Redesigning a nanobody against a PadR family regulator

A histidine on one of the target's helices sits amid this binding site, offering both a flat ring to pack against and nitrogens for hydrogen bonding. The target is a PadR family transcriptional regulator from Actinomycetota, and the binder is a nanobody. Every structure and binding verdict here comes from prediction, and none from measurement.

Target sequence: MVTPQMLKGVLPIVVLWSLADEDAYGYAILRKLRDAGFGGVGDASVYGTLQRHHDAGFVTSYLGDGGQGPARRYYTLTPSGRLALEHARHDWHALVRAVSAVVPAAEGQIA

Starting nanobody: QVQLAESGGGLVQAGGSLRLSCAASGRTDSISIMGWFRQAPGKERDFVAGIYIPSGTTYYADSVKGRFTITRDNYKNTLYLQMDSLKPEDTAVYYCKGESVNLFAGSYESVWGQGTLVTVSS

The predicted pose of the binder on its target:
């Protein structure tokens, strides 16, 4: 299980990448992260991270139709945000490579 | 700590070309993303083109794709924007932006140049 300390370091990366394929509203992002194994992630952390990405110019938002429900605030990547996806991917893989050089993989389960 | 200085703006006729330069000085090793933005009179500052420096991956606004090319000289720490097939609609002040991103620390800092005017006459 991902601990709060572990999550703090990676949350900016995973929130940003959750928008790579399609725009999403905050609860959809939260749900996507929880389904991926971030069961400890809470609303405040996701929305706070989205605000920081917005302030950095990586995401913007708009009110979209909620279909049959109330309007929802959708988040979308700006062009700077798409460049930041590349930065996030590069940093993550660099970290994984460095950690894997020191911490042996479990038998037959490098992924 | 990082300073950006644009140059190369001027007056050019429609269909012409111009190359903008953005020289970065100071503590530039922390800059991982650079880009060009432009602001026409009475409009907001709009993205033109950007580059992720470590990989060289680029992005362009739809309005300039196929006409503008962003490149970077890693040795000189200089960003370029080659603008071909210029249109009167490209008239704007062009700004260089540098971004220092540390996603694990959650820190995002940016710096802007002072801008260079490009005027495209019909």
């Amino acid at each position: 299980m991902v601990t709060p300390q572990m999550l703090k370091g990676v949350l900016p990366i995973v929130v940003l990448w959750s928008l790579a394929d399609e725009d999403a509203y905050g609860y959809a992002i939260l749900r996507k992260l929880r389904d991926a194994g971030f069961g400890g992630v809470g609303d405040a952390s996701v929305y706070g991270t989205l605000q920081r990405h917005h302030d950095a110019g990586f995401v913007t938002s708009y009110l979209g139709d909620g279909g049959q429900g109330p309007a929802r605030r959708y988040y979308t990547l700006t062009p700077s945000g798409r460049l930041a996806l590349e930065h996030a991917r590069h940093d993550w893989h660099a970290l994984v490579r460095a950690v894997s050089a020191v911490v042996p993989a479990a038998e037959g389960q490098i992924a | 700590q990082v300073q950006l200085a644009e140059s190369g703006g001027g007056l050019v006729q429609a269909g012409g070309s111009l190359r903008l330069s953005c020289a970065a000085s100071g503590r530039t090793d922390s800059i991982s993303i650079m880009g060009w933005f432009r602001q026409a009179p009475g409009k907001e500052r709009d993205f033109v083109a950007g580059i992720y420096i470590p990989s060289g991956t680029t992005y362009y606004a739809d309005s300039v794709k196929g006409r503008f090319t962003i490149t970077r000289d890693n040795y000189k720490n200089t960003l370029y924007l080659q603008m071909d097939s210029l249109k009167p609609e490209d008239t704007a002040v062009y700004y260089c932006k540098g971004e220092s991103v540390n996603l694990f620390a959650g820190s995002y800092e940016s710096v802007w140049g002072q801008g260079t005017l490009v005027t495209v006459s019909s």

Residues are numbered sequentially along each chain, without an antibody numbering scheme. The histidine is the target's His87, met at the outset by the binder's Ser32, Tyr52, Val101 and Leu103, drawn from all three binding loops (CDR1, CDR2 and CDR3). Each design makes substitutions in the running best, initially the starting nanobody, and replaces it only if predicted to bind better.

1. The binder's Phe104, in CDR3, packs against the target's Gly9, Ile13, Asp91 and Leu95. Would F104E be expected to hurt the binder's grip? Prediction: yes, it weakens binding. The variant has no reliable bound pose. A carboxylate probably suits this largely nonpolar patch poorly, especially beside the acidic Asp91. Phe104 stays.

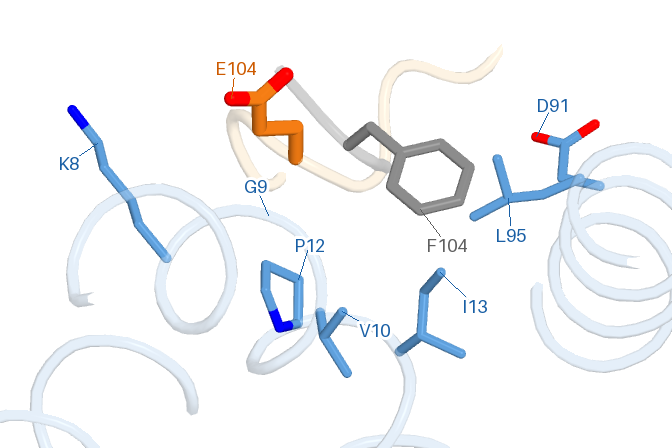
F104E near the target's Gly9, Ile13, Asp91 and Leu95, with the old side chain gray, the new one orange and target residues blue. Each close-up shows one of several predicted models, with close polar atoms joined by dashes; the text follows the consensus of the predictions, so the two can differ.

2. Tyr52, in CDR2, lies against the target's Glu86, His87 and His90. If we swap in Y52W, does the modelled binder hold on any differently? Prediction: yes, it holds less well. Tryptophan touches the same residues, so the contacts do not explain the loss. Its larger ring may fit awkwardly, or the hydroxyl may be missed. Tyr52 stays.

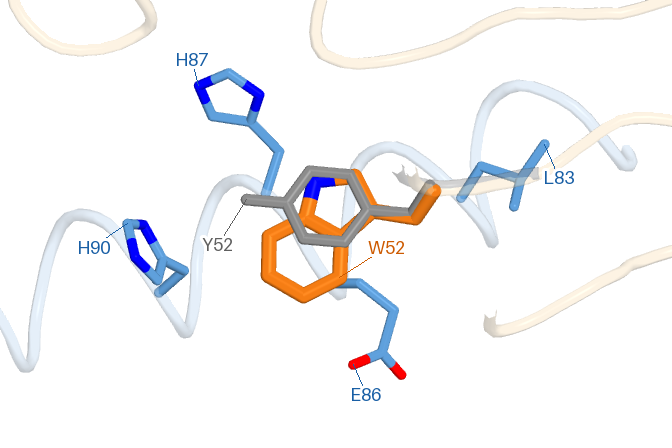
Y52W beside the target's Leu83, Glu86, His87 and His90.

3. Gly106, in CDR3, only grazes the target's Arg52. What consequence does G106A have for predicted binding? Prediction: essentially none. Alanine makes the same glancing contact, suggesting that there is room for a methyl group but little for it to do. Gly106 is kept.

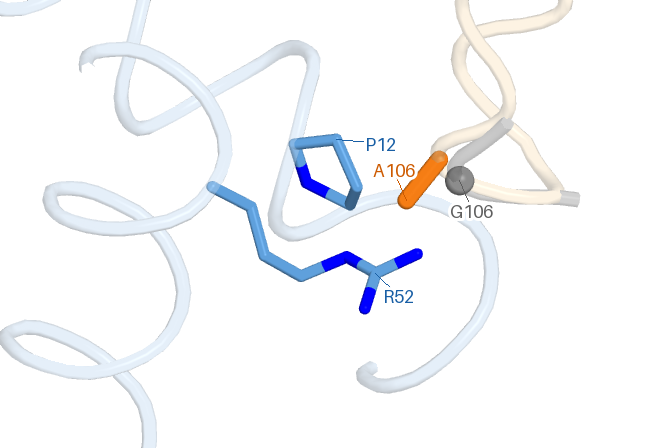
G106A with the target's Pro12 and Arg52.

4. Leu103, in CDR3, rests on the target's Ile13, His87 and Ala88. Does L103F render the binder less effective in the model? Prediction: no, more effective. Phenylalanine keeps those partners and also reaches the target's Pro12, Leu16, His53, Phe58 and Ala84, although the binder's Val101 slips off Phe58. The broad ring appears to fill a mostly hydrophobic pocket that leucine only partly occupies. This design becomes the running best.

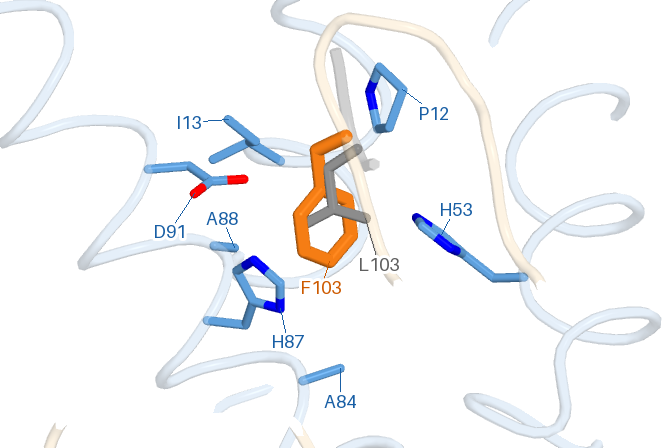
L103F among the target's Pro12, Ile13, His53, Ala84, His87 and Ala88.

5. Ser107, in CDR3, has no lasting contact with the target. Is the S107D variant expected to bind less or more avidly than the running best? Prediction: about equally avidly. Aspartate finds no partner either, and the neighbouring Tyr108 leaves the target's Phe58 at no evident cost. The new charge probably faces solvent. Ser107 is kept.

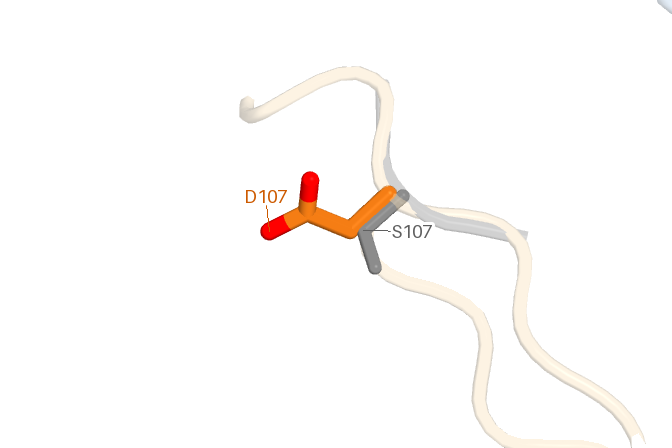
S107D, with no target residue near enough to draw.

6. Glu99, in CDR3, brushes the target's Ala56, Phe58 and Ser80. Weaker or stronger in the model: the binder with E99T? Prediction: neither. Threonine only skims Phe58. Nearby, the binder's Val101 regains Phe58, while its Tyr108 trades that contact for the target's Arg52. Shortening the side chain and removing its charge seems to achieve little, and the substitution is dropped.

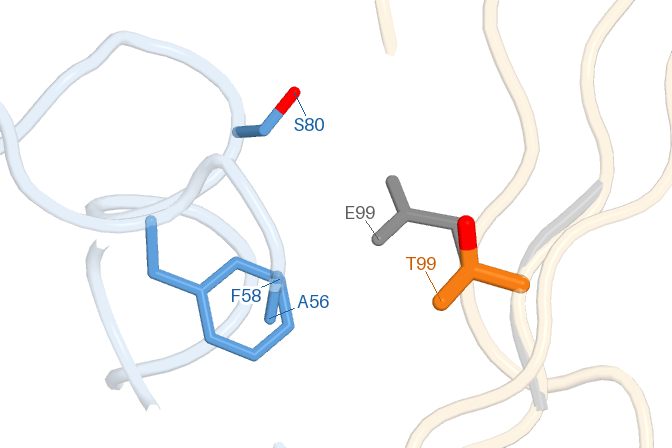
E99T facing the target's Ala56, Phe58 and Ser80.

7. In CDR3, Val101 packs against the target's His87 and hydrogen-bonds to it through the backbone, while Phe103 occupies the pocket lined by Ile13, Phe58 and Ala88. Would V101A with F103R be expected to hurt the binder's grip? Prediction: yes, it weakens binding greatly. No convincing complex emerges. Burying arginine's charge in a hydrophobic pocket is a plausible cause, but alanine also offers less packing surface, and the effects cannot be separated. Both are discarded.

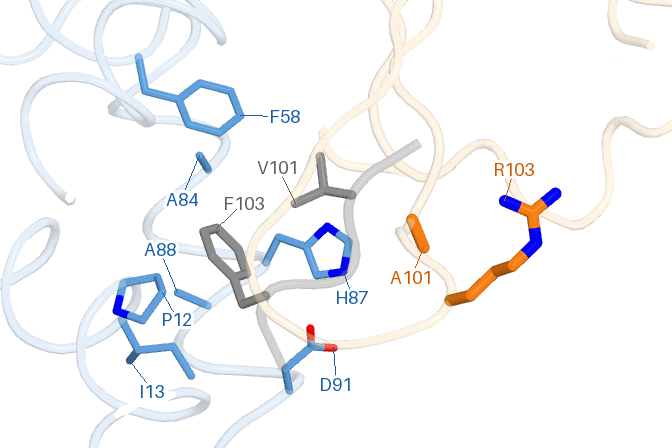
V101A and F103R, overlaid on the running best's pose, near the target's Ile13, Phe58, His87 and Ala88.

8. Ile51, in CDR2, has only a faint contact with the target's Leu83. If we swap in I51M, does the modelled binder hold on any differently? Prediction: not really, much as before. Methionine stays equally marginal, and the binder's Val101 returns to the target's Phe58 without clear benefit. This side chain probably serves the nanobody's own fold more than the interface. Ile51 remains.

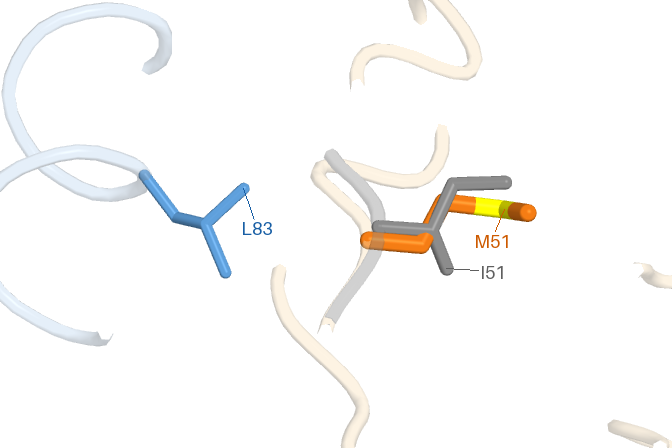
I51M near the target's Leu83.

9. Ser32, in CDR1, hydrogen-bonds to the target's His87, and Pro54, in CDR2, just reaches His90. What consequence do S32D and P54A together have for predicted binding? Prediction: binding becomes stronger. Asp32 keeps the hydrogen bond and also packs against His87, while Ala54 settles onto His90. The binder's Tyr52 gains a hydrogen bond to His87, and its Val101 and Tyr108 pack against the target's Phe58 and His53, respectively. A carboxylate may suit the histidine, and losing proline may relax CDR2, but this design cannot divide the credit. Both enter the running best.

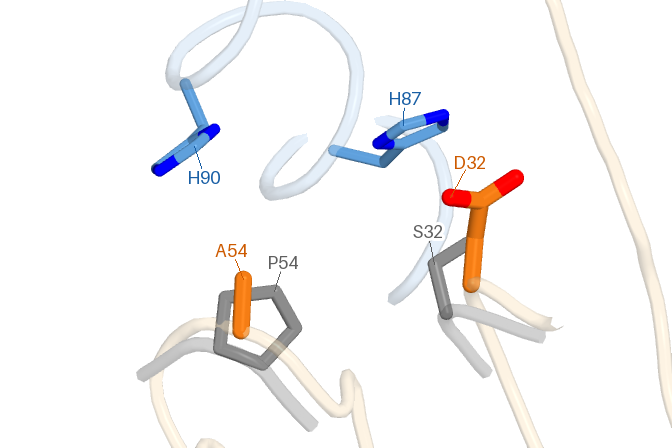
S32D and P54A with the target's His87 and His90.

10. Phe103 sits in its pocket, and beside it in CDR3, Phe104 covers the target's Gly9, Ile13, Asp91, Trp92 and Leu95. Do F103Q and F104I together render the binder less effective in the model? Prediction: yes, far less effective. The variant cannot be placed on the target with confidence. Glutamine brings a polar amide to nonpolar surroundings, and isoleucine lacks a ring's breadth. Either or both could be responsible, and both phenylalanines stay.

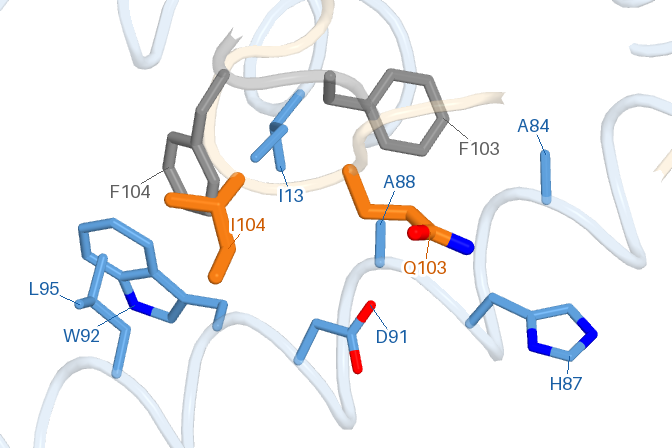
F103Q and F104I near the target's Ile13, His87, Ala88, Trp92 and Leu95.

11. Asp32, in CDR1, packs against the target's His87 and hydrogen-bonds to it. Is D32S, which restores serine while keeping Ala54, expected to bind less or more avidly than the running best? Prediction: less avidly. Serine makes both kinds of contact too, but the binder's Tyr52 loses its hydrogen bond to His87. Its Tyr108 also leaves the target's Phe58, while Phe103 picks up Ala84. Aspartate therefore contributes in its own right, perhaps through its charge or by organizing its neighbours, and it stays.

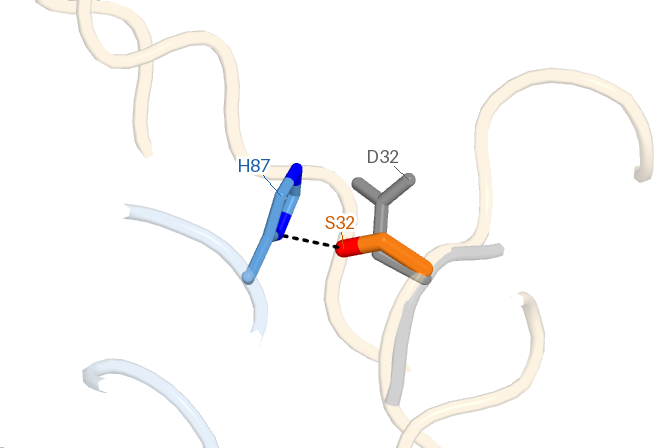
D32S beside the target's His87.

12. Glu99, in CDR3, still lies at the fringe of the target's Ala56, Phe58 and Ser80. Weaker or stronger in the model: the binder with E99Y? Prediction: stronger. Tyrosine packs against Phe58 and Ser80 and hydrogen-bonds to Ser80. Since threonine made no difference, the gain probably comes from a ring that spans the gap and ends in a polar group. It comes despite the loss of the binder's Asp32 hydrogen bond to His87, Thr57 packing with Glu86 and Phe103 packing with Leu16. Tyr99 joins the running best.

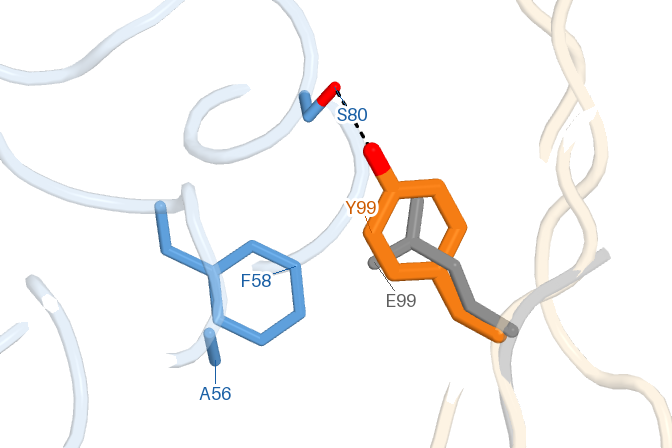
E99Y facing the target's Ala56, Phe58 and Ser80.

13. Gly50, in CDR2, makes slight contact with the target's Leu83. Would G50Y be expected to hurt the binder's grip? Prediction: yes, it weakens binding sharply. Tyrosine packs against the target's Pro79, Ser80 and Leu83, but the binder's Ile33, Ala54 and Phe103 lose touch with Ala84, His90 and Pro12, respectively, although Phe103 regains Leu16. The ring may act as a wedge where the proteins need to lie close. Gly50 stays.

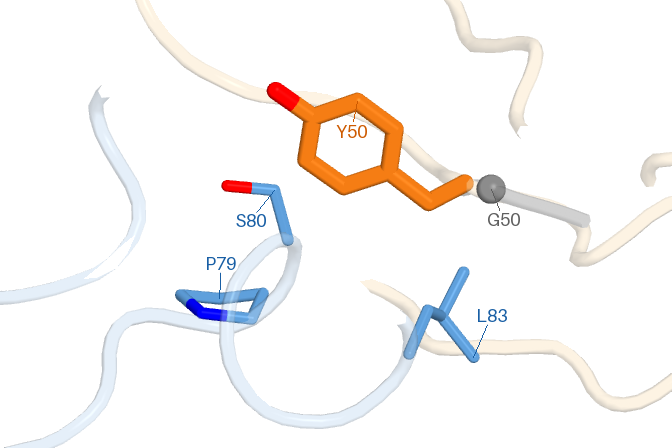
G50Y with the target's Pro79, Ser80 and Leu83.

14. Thr57, in CDR2, now only skirts the target's Leu83 and Glu86. If we swap in T57M, does the modelled binder hold on any differently? Prediction: not really. Methionine packs against Glu86, but a flexible nonpolar chain on an acidic, probably exposed residue seems to earn little. Thr57 is kept.

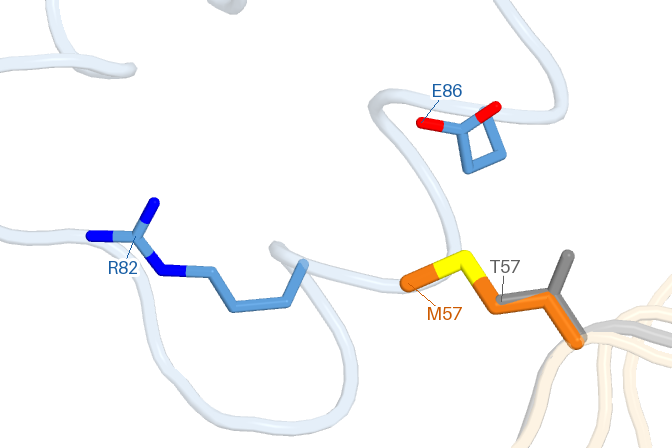
T57M near the target's Arg82 and Glu86.

15. Ile33, in CDR1, packs against the target's Leu83 and Ala84. What consequence does I33V have for predicted binding? Prediction: binding becomes weaker. Valine, one carbon smaller, keeps Leu83 but no longer reaches Ala84, probably leaving a small gap. The binder's Asp32 recovers its hydrogen bond to the target's His87, which does not compensate. Ile33 stays.

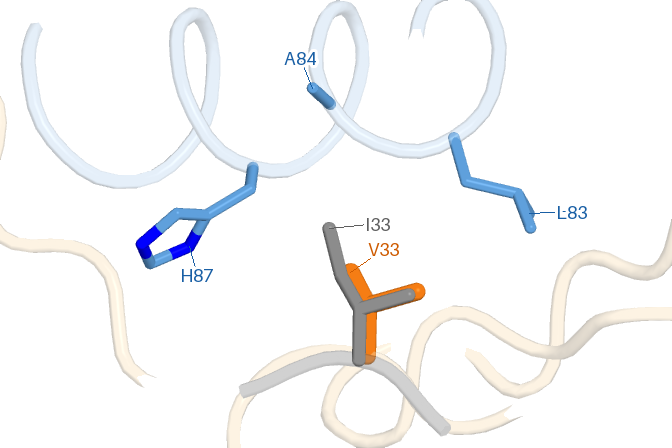
I33V beside the target's Leu83, Ala84 and His87.

16. Phe103, in CDR3, now contacts the target's Pro12, Ile13, His53, Phe58, His87 and Ala88. Does F103L render the binder less effective in the model? Prediction: yes, less effective. Leucine retains only Pro12 and Ile13. The binder's Tyr59 also leaves the target's Pro79, while Asp32 again hydrogen-bonds to His87. As in design 4, the larger ring seems to fill the pocket better, so Phe103 remains.

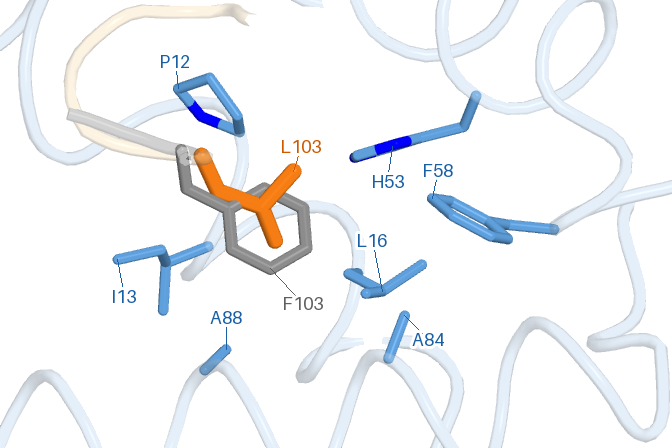
F103L among the target's Pro12, Ile13, Leu16, His53, Phe58 and Ala88.

17. Tyr59, in CDR2, lies across the target's Pro79, Arg82 and Leu83. Is the Y59F variant expected to bind less or more avidly than the running best? Prediction: about equally avidly. Phenylalanine preserves these contacts, suggesting that the ring does the work and the hydroxyl is dispensable. Tyr59 is kept.

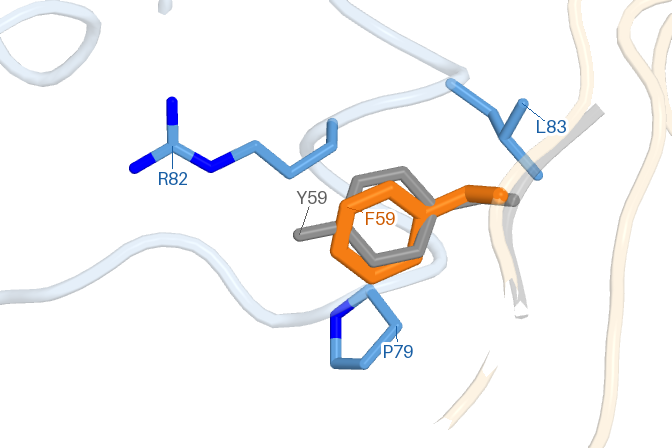
Y59F with the target's Pro79, Arg82 and Leu83.

18. Ile33, in CDR1, rests on the target's Leu83 and Ala84, while Thr57, in CDR2, grazes Leu83 and Glu86. Weaker or stronger in the model: the binder with I33Y and T57N? Prediction: much weaker. Tyr33 extends to the target's Phe58 and His87, and the binder's Asn57, Ser55 and Tyr59 all hydrogen-bond to Glu86. Yet its Tyr52 loses the hydrogen bond to His87, Ala54 leaves His90 and Tyr59 leaves Pro79. The bulky Tyr33 may push CDR2 out of place, though neither substitution is tested alone. Both are discarded.

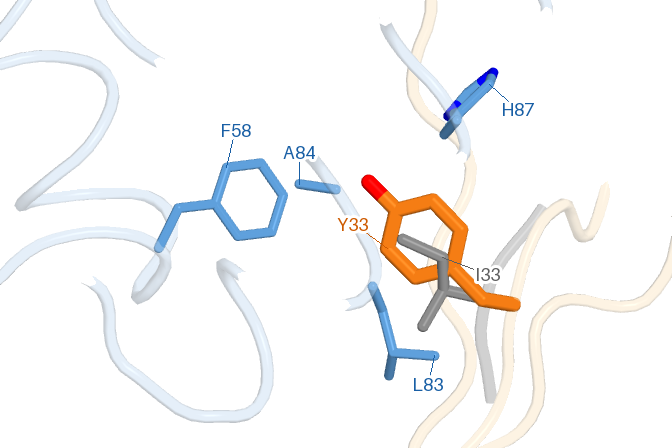
I33Y among the target's Phe58, Leu83, Ala84 and His87.

The best overall is design 12, which carries S32D, P54A, E99Y and L103F. It has a confidently modelled interface and is predicted to bind far better than the starting nanobody.

Final nanobody: QVQLAESGGGLVQAGGSLRLSCAASGRTDSIDIMGWFRQAPGKERDFVAGIYIASGTTYYADSVKGRFTITRDNYKNTLYLQMDSLKPEDTAVYYCKGYSVNFFAGSYESVWGQGTLVTVSS

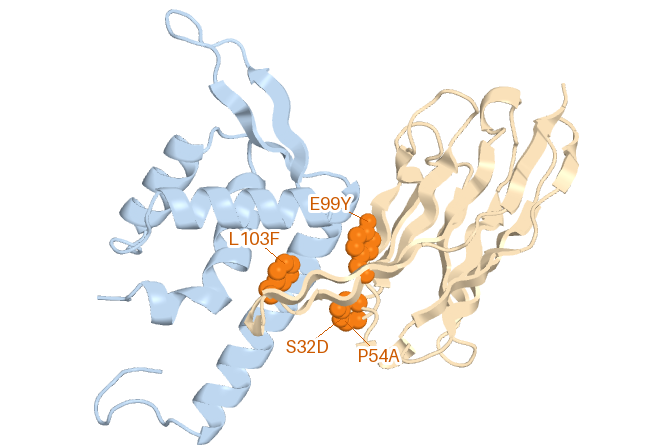
The whole final complex, with the target pale blue, the binder pale orange and side chains that differ from the start as orange spheres.

The predictions favor an aromatic CDR3 against this target. The binder's Phe103 fills the pocket formed by the target's Pro12, Ile13, His53, Phe58, His87 and Ala88, and Phe104 covers the adjoining patch around Trp92 and Leu95. Tyr99 reaches the target's Phe58 and Ser80, pairing ring packing with a hydrogen bond. Val101 and Tyr108 also meet Phe58, though they are not varied alone.

Around the target's His87 and His90, the predictions favor aspartate over serine at binder position 32 and tyrosine over tryptophan at 52. Ala54 accompanies them, with its own contribution unresolved. Against the target's Leu83, they favor isoleucine at binder position 33 and glycine at 50, and accept either tyrosine or phenylalanine at 59. Binder positions 51, 57, 106 and 107 tolerate the single substitutions tried, without gain.

The predictions disfavor designs with smaller, polar or charged side chains at binder positions 103 and 104, a shorter one at 33, or a bulky ring at 50. Added contacts and hydrogen bonds appear to help only when the rest of the interface stays well seated.